A tryptophan on a β-strand, with a phenylalanine nearby, marks this site on an ester cyclase from Halobacteria. The starting binder is a 68-residue miniprotein that lays two helices against it.

Target sequence: MASASAPTPTGNERIARRSPEEVASEGNVGLIDEICAEDVLDHSPLGEVRGRDELKAQISGLKESFSDFSATVEDAITEGDTVAMRVTLRGTHDGAFMGIEPTGKPIEVGNMVFTRIEDGVIAERWVQPDMLGMLTQLGAVEPPTA

Starting binder: MKKLTKKEKYEKLAELQKEMDIVFVLIMLLRMKAKKNGGMSEEDEKKMDELKKKYKDLMEQMVEVMRS

Modelled complex:
Amino acid sequence: MASASAPTPTGNERIARRSPEEVASEGNVGLIDEICAEDVLDHSPLGEVRGRDELKAQISGLKESFSDFSATVEDAITEGDTVAMRVTLRGTHDGAFMGIEPTGKPIEVGNMVFTRIEDGVIAERWVQPDMLGMLTQLGAVEPPTA
Amino acid sequence: MKKLTKKEKYEKLAELQKEMDIVFVLIMLLRMKAKKNGGMSEEDEKKMDELKKKYKDLMEQMVEVMRS
């Protein structure tokens, strides 16, 4: 679509960015009570969680699995109530993850996050990381040889 | 449970990741359509439910492939 109209500035991007930047990277999991709906719904290949407490537990678990876990927002685009973010996930595999014993190996993979904002808070997220890349980096799977 | 080699896991996960990526995009496009139209039609609500079910099914298959 060609953009002929002025872009729509939005606080929705600022709200959506707080999850990867402040919660995941800085470890401020309590911030979920401020930035997410009480019944927030999170969809990911790691499972679906509903509610603030389940989301806090999932993020805390990731930070236990990866000791320097971080999520860097590389790009963000906003359309109405939805914010799309291209995110880079990094960390060192120091704890159990999906039944995989710690490997000590670093990860660096892309992640796409679509965030629906409702009434100034995060109501729903769809999270689509490069799981294949992550598992390859950990040595849990092996790509075909050339 | 059948044990898979790391190469077999890679092949299965690659196909699942591709399918999940497609469903992920279709969910997003349907949300954008609903926003443009001021809501979802009954037909689009049914389609959204089907896409969400498929996403969950694919997620469960990925977990199963990773089991030892």

All structures and outcomes here are computed, not measured, and real binding may differ. Each mutant is built on, and compared with, the best design so far, called the reference. Substitutions are always in the binder.

What does Lys35→Gln do, at a first-helix position that only grazes target Asp81?

Result: Predicted binding is improved, and the mutant becomes the reference. Gln35 rests against target Gly80 and Asp81 and hydrogen-bonds to the latter. Its shorter, neutral amide probably fits this polar patch better than lysine does.

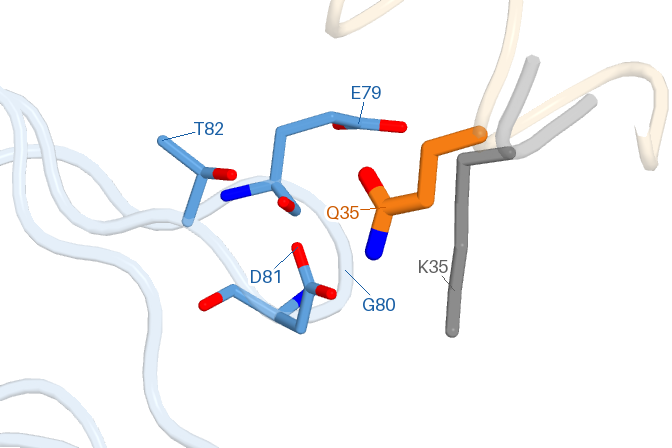
Lys35→Gln beside target Gly80 and Asp81, with the old side chain gray, the new one orange and target residues blue. Each close-up shows one of several predicted models, with close polar atoms joined by dashes; the text counts only contacts that most of the models share.

How does Arg31→Val/Met32→Phe/Tyr55→Arg fare? Arg31 touches target Trp126 and hydrogen-bonds to Thr82, but lies near the like-charged Arg116. Met32 contacts target Glu79 and Phe114, and Tyr55 hydrogen-bonds to target Gln128.

Result: It ranks better, and all three substitutions are carried forward. Val31 keeps the Trp126 contact without the charge, and Phe32 adds target Thr82. Arg55 retains the Gln128 bond, meets target Pro45 and bonds to the backbone of His43 and Val127. Binder Gln35 now bonds to target Thr82 and the Glu79 backbone. Less repulsion and better backbone pairing may both help, though their shares cannot be separated.

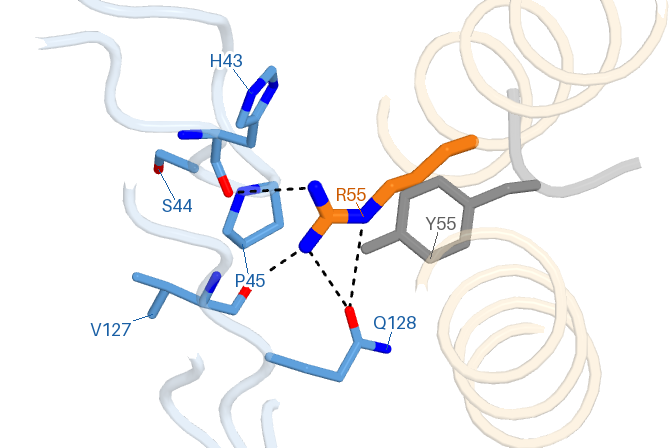
Tyr55→Arg among target His43, Pro45, Val127 and Gln128.

What follows from Tyr10→Phe/Phe32→Met/Arg55→Val/Met66→Gln? Tyr10 lies against target Leu132 and the Val141–Pro144 loop, and Met66 against target Leu135 and Ala140. Phe32 and Arg55 hold the contacts just described.

Result: Predicted binding is sharply reduced. The complex cannot be modelled reliably, so no new contacts can be read. Valine cannot supply arginine's side-chain hydrogen bonds, but any of the substitutions could contribute.

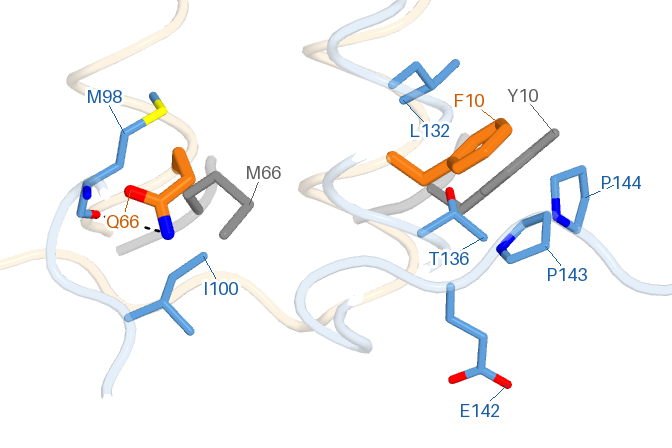
Tyr10→Phe and Met66→Gln, with target Ile100, Leu132 and Glu142–Pro144.

Does Phe32→Leu/Gln35→Arg/Lys52→Leu help or hurt? Phe32 covers target Glu79, Thr82 and Phe114, Gln35 bonds to the first two, and Lys52 forms a salt bridge with target Glu48.

Result: The mutant ranks worse. Leu32 keeps only Phe114, Arg35 trades the glutamine's bonds for a salt bridge with target Asp81, and Leu52 touches target His43. The new charge pair apparently does not make up for what is lost.

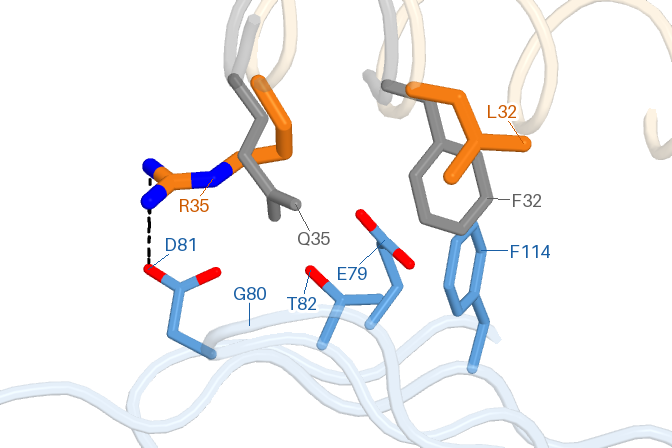
Gln35→Arg and Phe32→Leu near target Asp81, Thr82 and Phe114.

What about Lys6→Asp/Tyr10→Asn/Gln35→Thr? Lys6 runs along target Ala140–Glu142, bonding to the backbone of Gly139 and Glu142. Tyr10 covers the same loop, and Gln35 bonds to target Glu79 and Thr82.

Result: The set is predicted to be strongly deleterious. Asp6 touches only target Glu142, Asn10 only Pro144, and Thr35 hardly reaches Thr82. The shorter side chains probably loosen both ends of the first helix, and Asp6 also sets one acid against another.

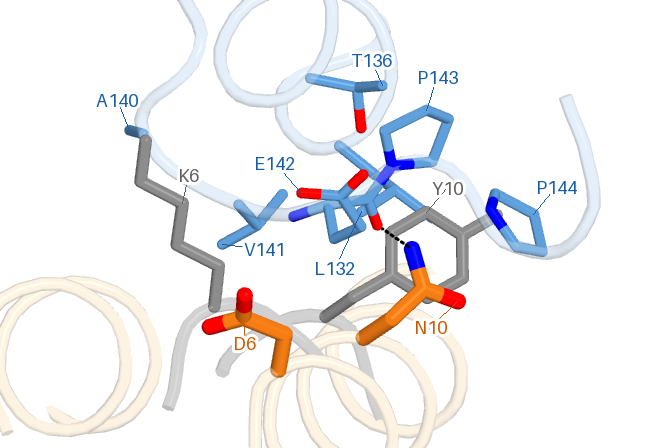
Tyr10→Asn and Lys6→Asp along target Ala140–Pro144.

How does Gln17→Ile/Lys52→His/Arg55→Leu compare? Gln17 hydrogen-bonds to the backbone of target Pro129, Met131 and Leu132. Lys52 pairs with target Glu48, and Arg55 bonds to target His43, Val127 and Gln128.

Result: Predicted affinity decreases steeply. Ile17 merely touches Leu132, and Leu55 scarcely meets His43. His52 gains a bond to target Trp126, but that seems a poor exchange for leaving the target's backbone groups beside hydrocarbon that cannot bond to them.

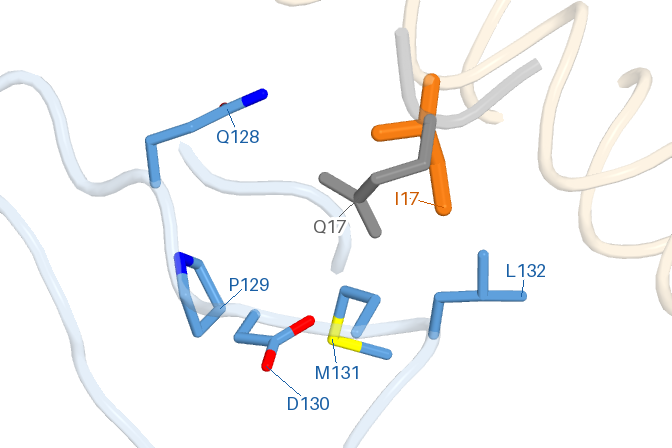
Gln17→Ile against target Gln128–Leu132.

What happens with Tyr10→His/Met20→Val/Gln35→Asn/Arg55→Tyr? Tyr10 spans target Leu132 and Val141–Pro144, and the Met20 backbone bonds to target Gln128. Gln35 and Arg55 make their usual hydrogen bonds.

Result: It ranks far worse. His10 loses Pro144, Val20 only brushes Gln128, and Tyr55 misses target His43 and Pro45, while Asn35 keeps the glutamine's bonds. Binder Gln17 also loses its bond to target Pro129. Small losses may add up, although the contacts do not fully explain so large a drop.

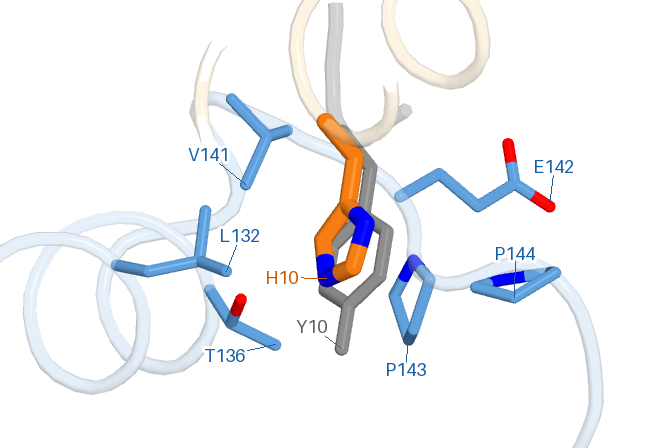
Tyr10→His beside target Leu132 and Val141–Pro144.

What is the effect of Gln35→Phe alone, replacing the amide that bonds to target Thr82 and the Glu79 backbone?

Result: It is predicted to diminish binding greatly. Phe35 lies on target Gly80 and Asp81 without either bond, and binder Arg55 loses target Pro45. A bulky nonpolar ring seems ill suited to this acidic patch and may shift the whole binder.

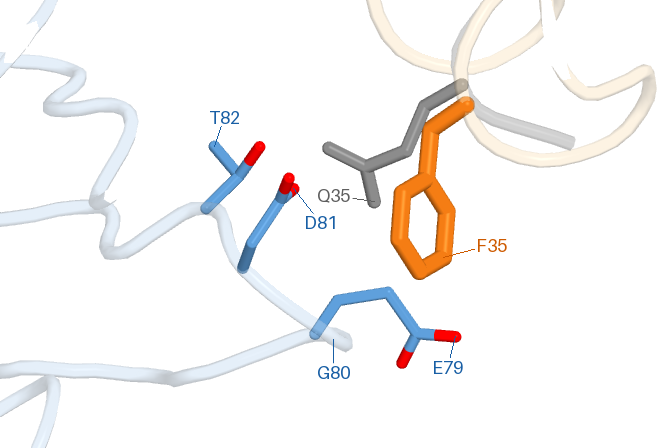
Gln35→Phe next to target Glu79–Thr82.

And Lys7→Gln, where the lysine rests on target Glu142?

Result: Predicted binding is essentially unchanged, and the reference stays. Gln7 touches target Glu142 and Pro144, so a positive charge seems unnecessary here. The salt bridge from binder Lys52 to target Glu48 disappears at no evident cost.

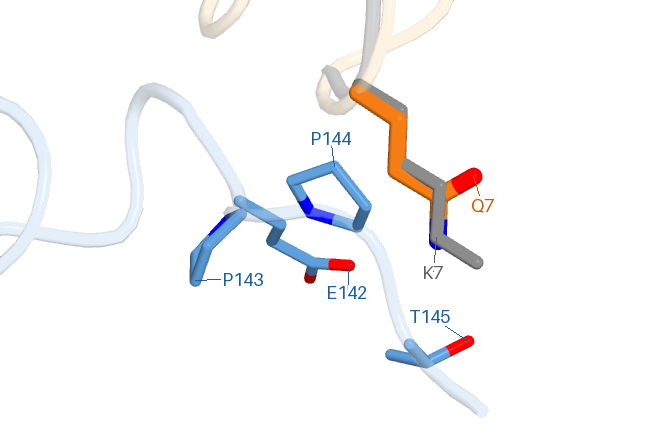
Lys7→Gln near target Glu142 and Pro144.

Where does Lys7→Glu/Tyr10→Arg/Leu13→Asn/Arg55→Leu land? Lys7 and Tyr10 contact the target loop around Glu142, Leu13 skims target Leu132, Leu135 and Val141, and Arg55 bonds to target His43, Val127 and Gln128.

Result: It ranks far below the reference, with no dependable model of the complex. Plausibly, Arg10 and Asn13 are too polar for their largely hydrophobic surroundings, while Leu55 gives up hydrogen bonding.

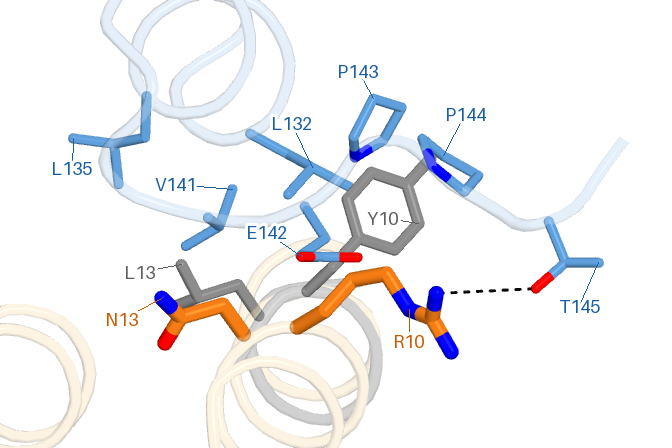
Tyr10→Arg and Leu13→Asn, with target Leu132, Leu135 and Val141–Pro144.

How is Phe32→Glu/Lys52→Arg/Arg55→Tyr received? Phe32 sits on target Glu79, Thr82 and Phe114, Lys52 pairs with target Glu48, and Arg55 reaches from target His43 to Gln128.

Result: A large decrease in affinity is predicted. Glu32 makes no lasting contact, perhaps repelled by Glu79. Arg52 pairs with target Glu124 but approaches the positive Arg116. Tyr55 still bonds to target Val127 and Gln128, though not His43. Lost aromatic packing and poorly placed charges are likely contributors.

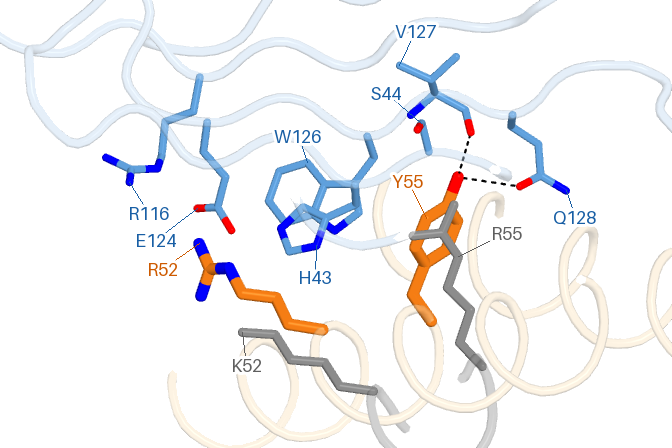
Arg55→Tyr and Lys52→Arg among target His43, Arg116, Glu124 and Trp126–Gln128.

What does Ala14→Trp/Gln17→Met/Phe24→Thr bring? Ala14 is just within reach of target Leu132, Gln17 bonds to the nearby backbone, and Phe24 nestles among target Met112, Phe114 and Trp126–Gln128.

Result: Predicted binding is much reduced. Trp14 rests on Leu132, but Met17 loses the backbone bonds, and Thr24 offers only a hydrogen bond to Gln128. Threonine is probably too small to cover this aromatic surface.

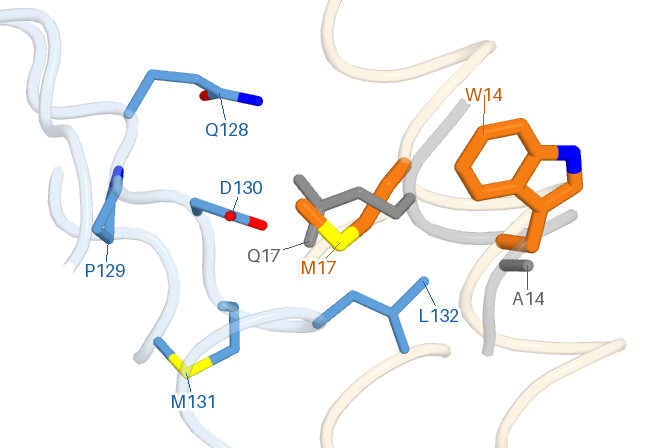
Gln17→Met and Ala14→Trp beside target Pro129, Met131 and Leu132.

Does Leu13→Met matter, given the leucine's faint contact with target Leu132, Leu135 and Val141?

Result: It is predicted to be neutral and is not kept. Met13 settles against Leu135, suggesting that this peripheral position accepts more than one aliphatic shape.

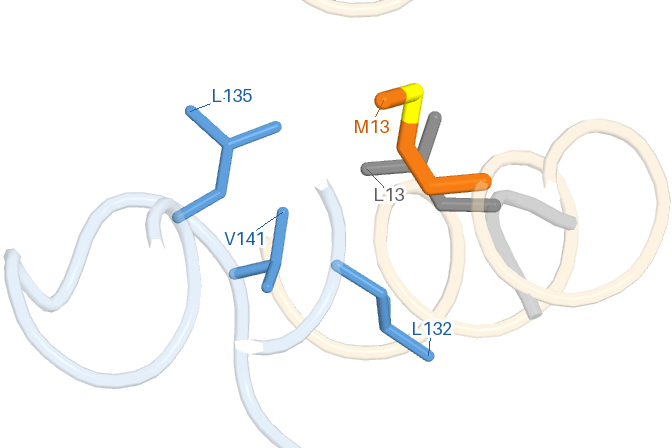
Leu13→Met facing target Leu132, Leu135 and Val141.

What comes of Leu13→Ile/Ala14→Asp/Met28→Leu/Met59→Tyr? Leu13 and Ala14 lightly touch target Leu132, Met28 lies on target Phe114 and Trp126, and Met59 on target Pro45 and Leu46.

Result: Predicted affinity decreases. Yet Ile13 packs more closely, Leu28 keeps the methionine's partners, and Tyr59 adds target Met98. Asp14 puts a charge against hydrophobic Leu132, a possible cost, but the contacts give no clear explanation.

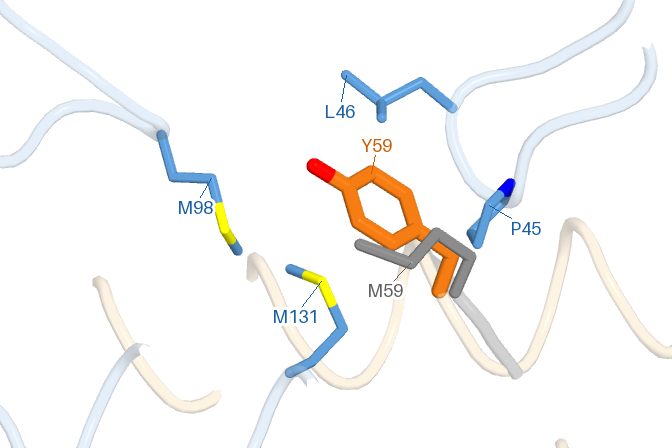
Met59→Tyr near target Pro45, Leu46 and Met98.

How does Gln17→Trp/Asp21→Ala/Phe24→Ile/Met59→Leu rank? Gln17 bonds to the target backbone, Asp21 bonds to target Gln128, Phe24 occupies the surface around target Phe114, and Met59 touches target Pro45 and Leu46.

Result: The combination is predicted to be highly deleterious. Trp17 spreads over target Pro45, Gln128, Pro129 and Met131 without hydrogen bonding, and Ala21 cannot bond to Gln128. Ile24 leaves Met112 and Phe114, and Leu59 keeps only Leu46. Added bulk seems unable to replace matched polar groups and aromatic packing.

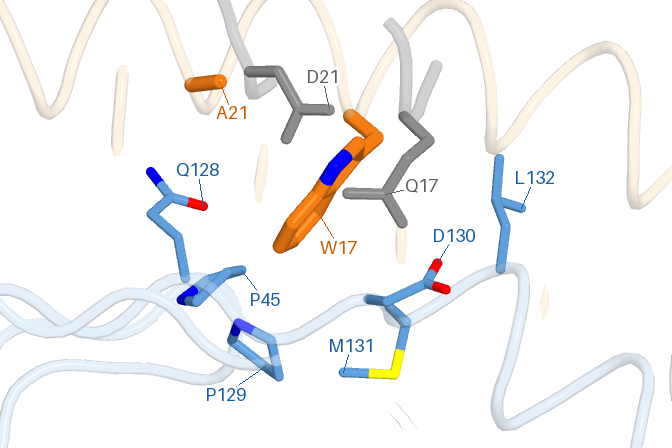
Gln17→Trp and Asp21→Ala with target Pro45 and Gln128–Met131.

What is expected of Lys7→Gln/Leu13→Val/Met66→Val/Arg67→His? Lys7 touches target Glu142, Leu13 skims the patch around target Leu132, Met66 contacts target Leu135 and Ala140, and Arg67 has no stable partner.

Result: The set is predicted to boost binding, and it becomes the reference. Gln7 stays on Glu142, Val13 meets Leu132, and Val66 contacts target Ile100 and Leu135. His67 touches target Gly99 and bonds to the Met98 backbone. Since Lys7→Gln was neutral alone, the gain probably comes from the others, perhaps by seating the second helix against the Met98–Ile100 loop.

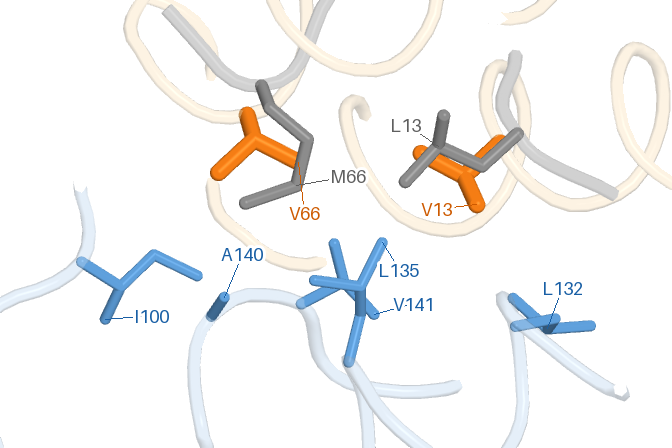
Met66→Val and Leu13→Val among target Ile100, Leu132 and Leu135.

This last mutant is the best overall and ranks far better than the start, with a confidently modelled interface. It carries Lys7→Gln/Leu13→Val/Arg31→Val/Met32→Phe/Lys35→Gln/Tyr55→Arg/Met66→Val/Arg67→His.

Final binder: MKKLTKQEKYEKVAELQKEMDIVFVLIMLLVFKAQKNGGMSEEDEKKMDELKKKRKDLMEQMVEVVHS

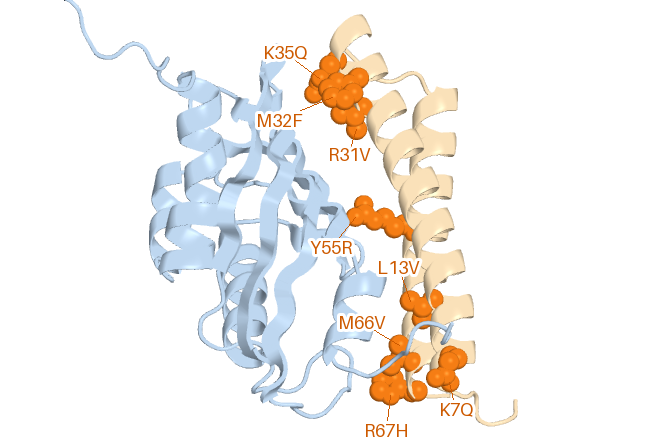
The final complex, with the target pale blue, the binder pale orange and side chains that differ from the start as orange spheres.

For this target, the predictions favor hydrophobic cover combined with well-placed hydrogen bonds, though most positions were changed only in groups. Binder Phe24, Met28, Val31 and Phe32 cover target Phe114 and Trp126. Binder Lys6 and Tyr10 hold the target's Gly139–Pro144 loop, while compact valines at 13 and 66 suit target Leu132, Leu135 and Ile100.

The favored polar groups are binder Gln17 for the target's Pro129–Leu132 backbone, Asp21 and Arg55 for target Gln128, Gln35 for target Thr82, and His67 for the target's Met98 backbone. Binder positions 7 and 13 allow some variation, and the Lys52 salt bridge appears dispensable.

The predictions argue against phenylalanine at binder position 35 and, less directly, against nonpolar residues at 17 and 55, smaller side chains at 10, 24 and 32, acids facing hydrophobic or acidic surfaces, and positive charge near target Arg116.